The target was a domain of human serine/threonine-protein kinase DCAMKL1, with the sequence: GSSGSSGKKAKKVRFYRNGDRYFKGIVYAISPDRFRSFEALLADLTRTLSDNVNLPQGVRTIYTIDGLKKISSLDQLVEGESYVCGSIEPFKKLEYTKNVNPNWSVNVKTSGPSSG

The starting binder was a nanobody (VHH), with the sequence: QVQLQESGGGLVQPGGSLRLSCAASGFTISDANMGWFRQAPGKEREFVAASSWWEGTTNYADSVKGRFTISTDNAKNTVYLQMNSLNSGDTAVYYCAARFALSGGLDRAKYYSYWGQGTQVTVSS

Backbone model:
Amino acid sequence: GSSGSSGKKAKKVRFYRNGDRYFKGIVYAISPDRFRSFEALLADLTRTLSDNVNLPQGVRTIYTIDGLKKISSLDQLVEGESYVCGSIEPFKKLEYTKNVNPNWSVNVKTSGPSSG
Amino acid sequence: QVQLQESGGGLVQPGGSLRLSCAASGFTISDANMGWFRQAPGKEREFVAASSWWEGTTNYADSVKGRFTISTDNAKNTVYLQMNSLNSGDTAVYYCAARFALSGGLDRAKYYSYWGQGTQVTVSS
């Protein structure tokens, strides 16, 4: 029968590196259980995404894919969306999603608040 | 909070078997990539095995392939490492590790955010 599992669902989002035309992004499961704060997420992304060339001072900023908005809290992240991680440099507009694996690159919005 | 606790290590004869356990709390193991790493004295920590439940894949270091098996018990929120045909090169502290990045390479220790305290495996006659 169905398990009694709680409805604790993580948001699945994709992160790119600012200025990196060839990085295919990395998918994260985001929830308060996994990341206690926005800063904890930034630290984890720094560990995962930074190298000597990309994000030289770590991840300091998360932009929407178009670069028009900075994300400042976990609540602002949206299931199925893509974001760009930056360090101290200005946002560079690129076609970040061009190389995304199609099985999660489509922002498929299931029935929202009207269900139920 | 996220915690990982290894157990099952010990002294074993060459050719013997051990099963390591890693009990996880503070998250559901099926929502993470889980890995086993090991470190022998004087050596860098090396990848042993990893499982990506989101992608449905498992990966093993060449040195353990065919001898070690990673598995899970989701009801107990526990990851296992079955180690068969042990030899002296397997002597190390074994660590369980977790990461919440669901994609990307599984074999790099720096990509794992949470680590257990380790359990010693010693293979000697």

The site on the target combined strand, loop and helix. The strands supplied the largely hydrophobic run Ile26, Val27, Tyr28 and Ala29, along with the basic Lys12 and Arg14. A loop contributed Asp33, Arg34, Phe35 and Arg36, and a helix presented Asp44, Arg47 and Thr48, with Asp51 just beyond it. Residue numbers follow each chain sequentially, not an antibody numbering scheme.

All structures were modeled, and every binding outcome was a prediction drawn from them, not a measurement. Each candidate was made from the best design so far, the incumbent, and compared with it. The starting nanobody had no reliably predicted position on the target.

The first candidate, Tyr111Val in CDR3, outperformed the starting design in silico and became the incumbent. The nanobody now adopted a defined pose, in which Val111 only grazed target Arg47 and Thr48. So light a contact did not explain the gain by itself. One possibility was that the smaller side chain let CDR3 settle against the target helix where a tyrosine ring had been in the way.

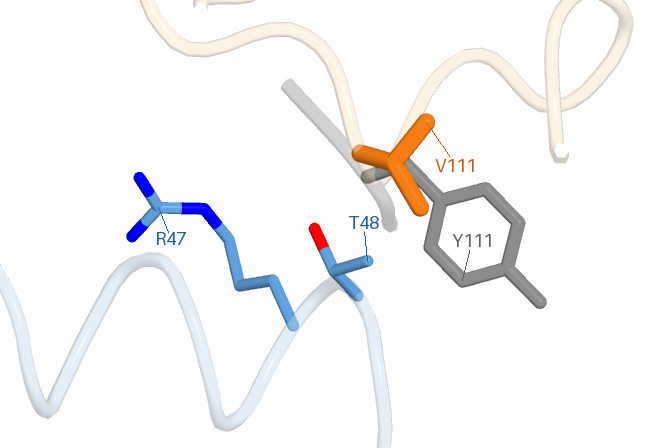
Binder edit Tyr111Val beside target Arg47 and Thr48, with the old side chain in gray, the new one in orange and target residues in blue. The close-ups each come from a single predicted structure, whose polar contacts are dashed; a bond that most other predictions lack is treated as absent in the text.

With Asp31Gln in CDR1, computed binding went down sharply. In the incumbent, Asp31 formed salt bridges with target Lys12 and Arg34, and its backbone hydrogen-bonded to that arginine. The candidate could not be placed reliably. Glutamine can form hydrogen bonds but carries no charge, which suggested that this basic patch needed an acidic partner.

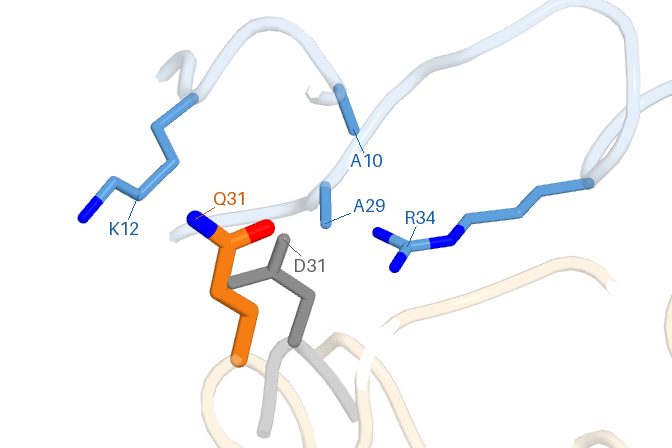
Binder edit Asp31Gln with target Ala10, Lys12, Ala29 and Arg34.

Gly56Ile + Ser113Asn, in CDR2 and CDR3 respectively, was predicted to be deleterious. Binder Gly56 had only brushed target Ser111 and Gly112, whereas binder Ser113 had hydrogen-bonded to target Asp44 and Arg47. No dependable pose remained after the edits. The longer asparagine may have spoiled those bonds, or isoleucine may have strained CDR2, but the two effects could not be separated.

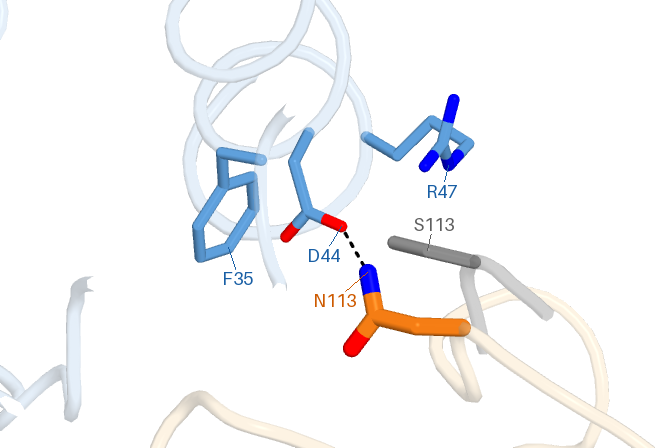
Binder edit Ser113Asn with target Phe35, Asp44 and Arg47.

The CDR2 pair Glu55Leu + Gly56Glu underperformed the incumbent in silico by a wide margin. Binder Glu55 had made only glancing contact with target Asn103, as had binder Gly56 with the target's tail, yet the candidate lost its defined pose. These peripheral contacts did not account for the drop. Glycine permits backbone angles that other residues resist, so a change in loop shape was one possible cause.

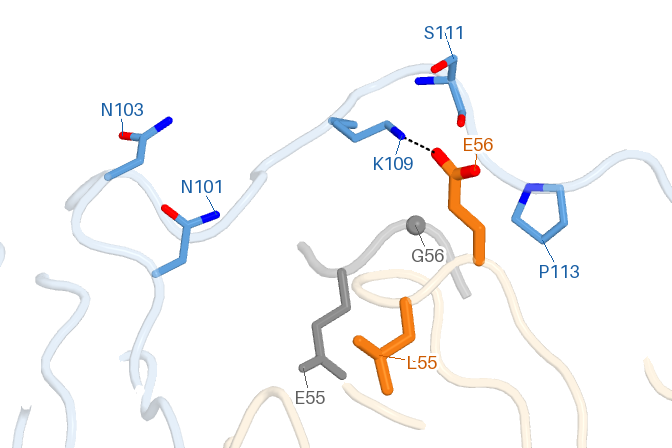
Binder edits Glu55Leu + Gly56Glu with target Asn101, Asn103, Lys109, Ser111 and Pro113.

Gly104Ala in CDR3 was predicted to diminish binding greatly. Binder Gly104 had scarcely reached target Ile26, but adding one methyl group left the placement of the nanobody uncertain. The loop probably relied on glycine here, either for its backbone freedom or because there was no room for a side chain.

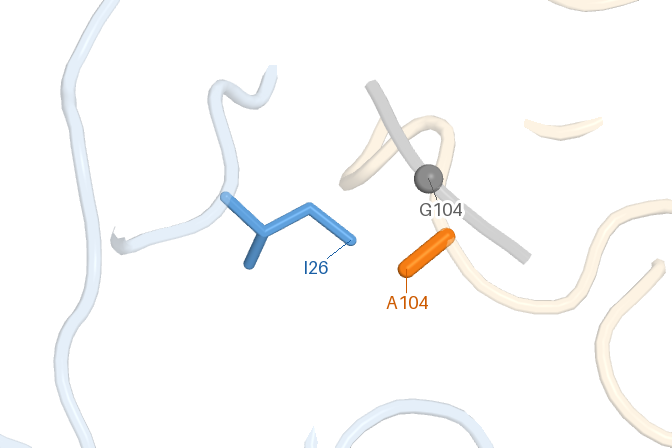
Binder edit Gly104Ala, overlaid on the incumbent's pose, beside target Ile26.

Computed binding also fell steeply with Phe100Tyr in CDR3. Binder Phe100 had rested against target Arg34 and Phe35 while sharing a backbone-to-backbone hydrogen bond with target Ala29. The tyrosine variant gave no trustworthy pose. Because the two side chains differ only by a hydroxyl, the likely problem was a polar group at the ring tip that lacked space or a bonding partner.

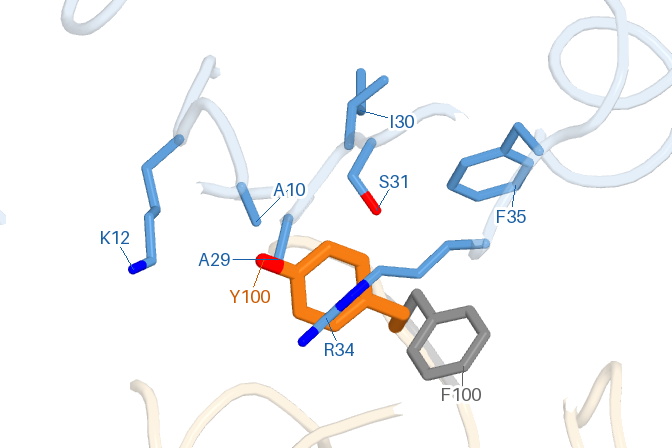
Binder edit Phe100Tyr, overlaid on the incumbent's pose, among target residues including Ala29, Ile30, Ser31, Arg34 and Phe35.

Glu55Arg + Phe100Gln was predicted to be strongly deleterious. The first edit reversed a CDR2 charge near target Asn103, and the second removed the ring that had lain against target Arg34 and Phe35. The model no longer settled on a pose. Lost aromatic packing was the more plausible cause, although neither edit was tested alone.

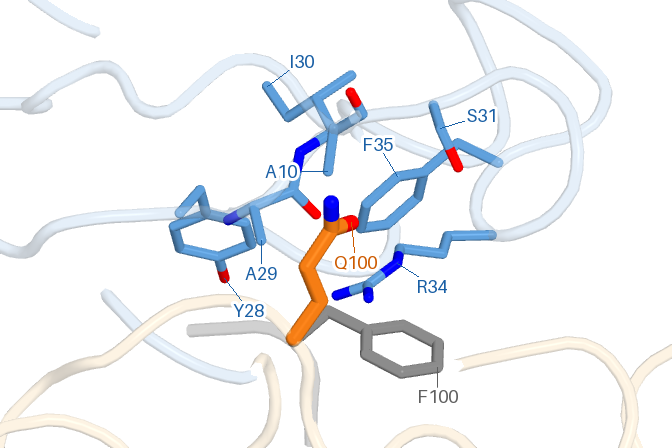
Binder edit Phe100Gln, overlaid on the incumbent's pose, among target residues including Tyr28, Ala29, Arg34 and Phe35.

A candidate carrying only Ser113His markedly underperformed in silico. The binder serine had hydrogen-bonded to target Asp44 and Arg47, and no reliable complex emerged with histidine in its place. Histidine is also polar, but its ring was probably too bulky for a position where a short hydroxyl already reached the helix.

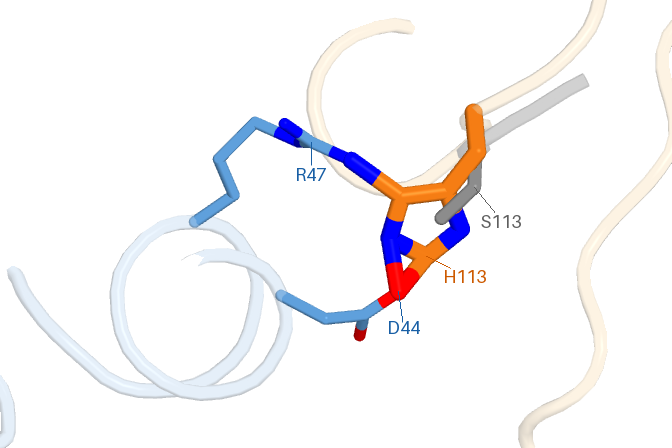
Binder edit Ser113His with target Asp44 and Arg47.

Glu55Thr + Ala101Phe, spanning CDR2 and CDR3, sent computed binding far down. Binder Ala101 had nestled against target Ile26 and Tyr28, while binder Glu55 had lain at the fringe of the interface. The candidate had no well-defined pose. A phenyl ring may have overfilled a space suited to a methyl group, though a contribution from Glu55Thr could not be excluded.

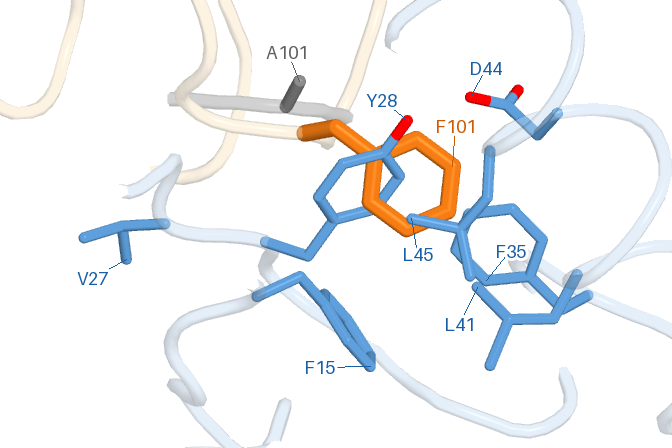
Binder edit Ala101Phe, overlaid on the incumbent's pose, among target residues including Tyr28, Phe35, Leu41, Asp44 and Leu45.

Ala32Ser + Phe100Trp, in CDR1 and CDR3, was predicted to boost binding, and both edits joined Tyr111Val in the incumbent. Binder Ala32 had made no consistent contact, and Ser32 only skimmed target Arg34. Binder Trp100 kept the packing against target Arg34 and Phe35 and the backbone bond with Ala29. It also reached target Tyr28 and hydrogen-bonded to the backbone of Arg34. The indole's broader face and NH donor plausibly suited this spot better than tyrosine's hydroxyl had, but this candidate alone could not divide the credit between the edits.

Elsewhere, binder Phe27 gained packing against target Arg34, and binder Asp31 against target Lys12. Hydrogen bonds were lost from binder Ser113 to target Arg47 and from binder Tyr114 to the backbone of target Arg34.

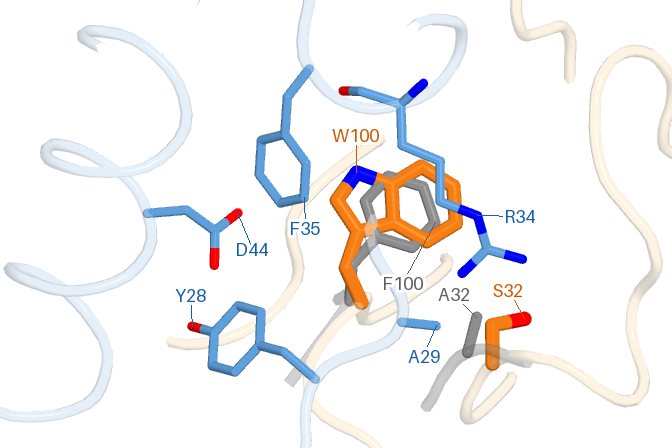
Binder edits Ala32Ser + Phe100Trp with target Tyr28, Ala29, Arg34, Phe35 and Asp44.

Ser113Gly underperformed the new incumbent in silico. Removing the hydroxyl eliminated the hydrogen bond to target Asp44 and left only faint contact with target Arg47. CDR1 contacts changed too: binder Ser32 and the backbone of binder Thr28 gained hydrogen bonds to target Arg34, while the recently acquired packing of binder Phe27 and Asp31 disappeared. Together with the histidine result, this suggested that position 113 needed to be both small and able to hydrogen-bond.

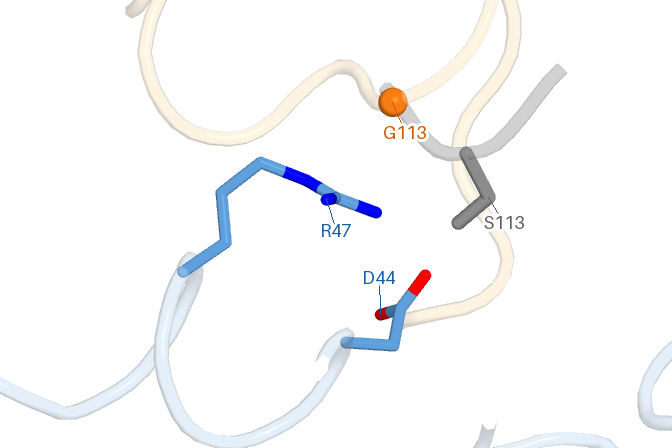
Binder edit Ser113Gly with target Asp44 and Arg47.

For Leu102Tyr in CDR3, the predicted effect was severely deleterious. Binder Leu102 had lain across target Lys12, Val27, Tyr28 and Ala29, and its backbone had paired with that of Val27. With tyrosine, the nanobody could not be positioned with confidence. The longer, rigid ring probably could not fit against the strand while preserving that pairing.

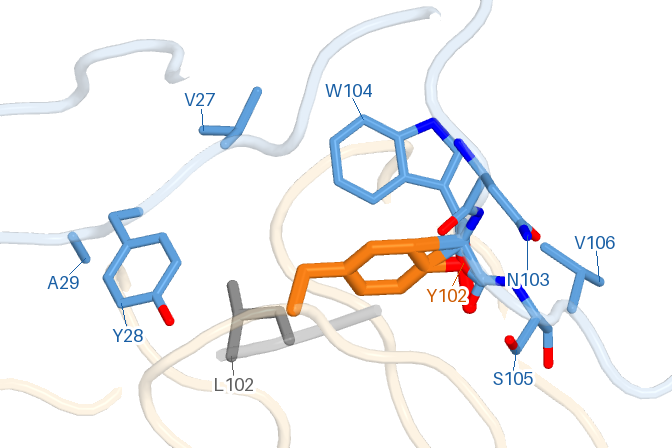
Binder edit Leu102Tyr with target Val27, Tyr28, Ala29 and Asn103 through Val106.

Ala101Ile was predicted to diminish binding substantially. Binder Ile101 retained contact with target Ile26 and Tyr28 and added Thr48, and binder Thr28, Ser103 and Ser113 gained contacts with target Arg34, Val27 and Arg47, respectively. However, binder Trp100 lost its hydrogen bond to the backbone of target Arg34, binder Leu102 its packing against target Tyr28, and binder Asp31 its packing against target Lys12. The branched side chain may have wedged its neighbors out of their best positions, at a cost the new contacts did not repay.

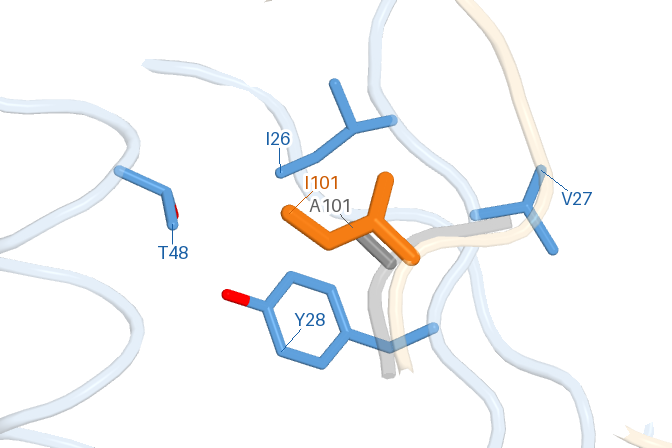
Binder edit Ala101Ile with target Ile26, Val27, Tyr28 and Thr48.

With Ser103Met in CDR3, computed binding went up, and the candidate became the incumbent. Binder Ser103 had hydrogen-bonded to the backbone of target Val27, whereas Met103 lay against target Ile26 and Val27. A flexible nonpolar chain covering this hydrophobic stretch was apparently worth more than the polar bond. The backbone of binder Gln1 also gained a hydrogen bond to target Asp33, while binder Leu102 stopped packing against target Tyr28.

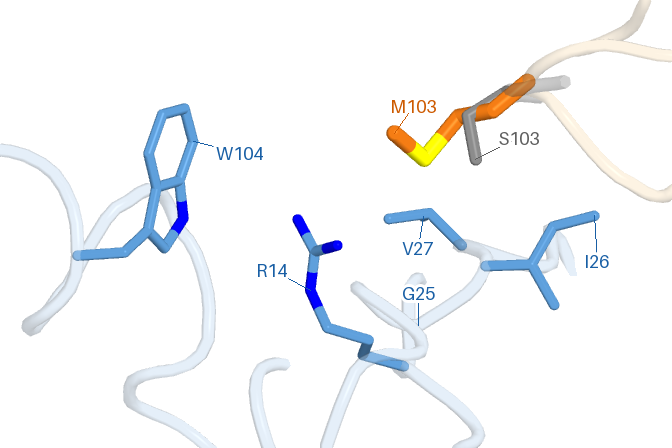
Binder edit Ser103Met with target Arg14, Gly25, Ile26, Val27 and Trp104.

The reversion Trp100Phe heavily underperformed that incumbent in silico. Phenylalanine kept the contacts with target Ala29, Arg34 and Phe35 seen earlier, but lacked tryptophan's packing against Tyr28 and its hydrogen bond to the Arg34 backbone. The pose shifted, and binder Val2 lost its packing against target Asp33. Target Arg34 gained a salt bridge with binder Asp31 and a hydrogen bond with the backbone of binder Thr28, which did not compensate. Because binder Ser32 remained, this comparison isolated the value of tryptophan in this background.

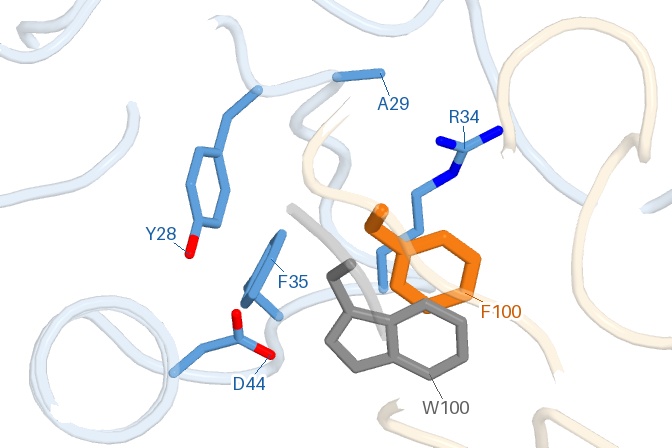
Binder edit Trp100Phe with target Tyr28, Ala29, Arg34, Phe35 and Asp44.

The best design overall carried Ala32Ser + Phe100Trp + Ser103Met + Tyr111Val. It far outperformed the starting nanobody in silico, although its interface was predicted with only moderate confidence. Its sequence was: QVQLQESGGGLVQPGGSLRLSCAASGFTISDSNMGWFRQAPGKEREFVAASSWWEGTTNYADSVKGRFTISTDNAKNTVYLQMNSLNSGDTAVYYCAARWALMGGLDRAKVYSYWGQGTQVTVSS

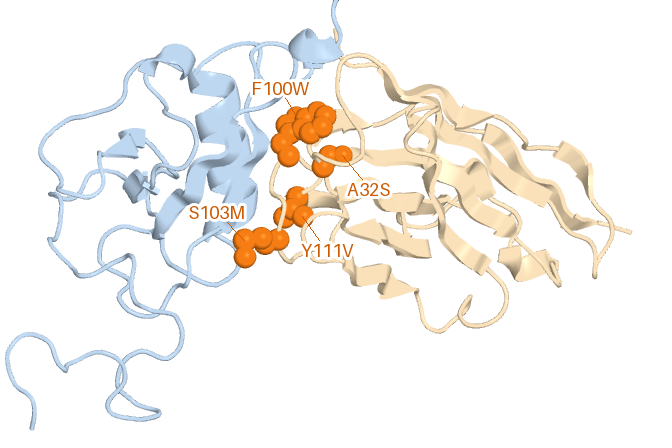
The whole final complex, with the target in pale blue, the binder in pale orange and side chains that differ from the start as orange spheres.

Taken together, the predictions favored a binder whose CDR3 ran along the target strand from Ile26 to Ala29, paired to it through the backbone at binder positions 100 and 102. The preferred side chains were nonpolar and closely sized: tryptophan at 100, a small alanine at 101, leucine at 102 and a flexible methionine at 103, followed by glycine at 104. Around this core they favored an acidic residue at binder position 31 facing target Lys12, serine at 113 facing target Asp44, and valine over tyrosine at 111. Binder Trp54 against target Lys12 and Val27, and a salt bridge from binder Arg108 to target Asp51, were among the modeled contacts left untested, and the contribution of Ala32Ser was never isolated.

The predictions disfavored removing the charge at binder position 31, adding bulk at 101, 102 or 104, using phenylalanine or tyrosine in place of tryptophan at 100, and either enlarging or removing the side chain at 113. Every candidate edited at binder position 55 or 56 also underperformed in silico, but those edits always came in pairs, so their individual effects remained uncertain.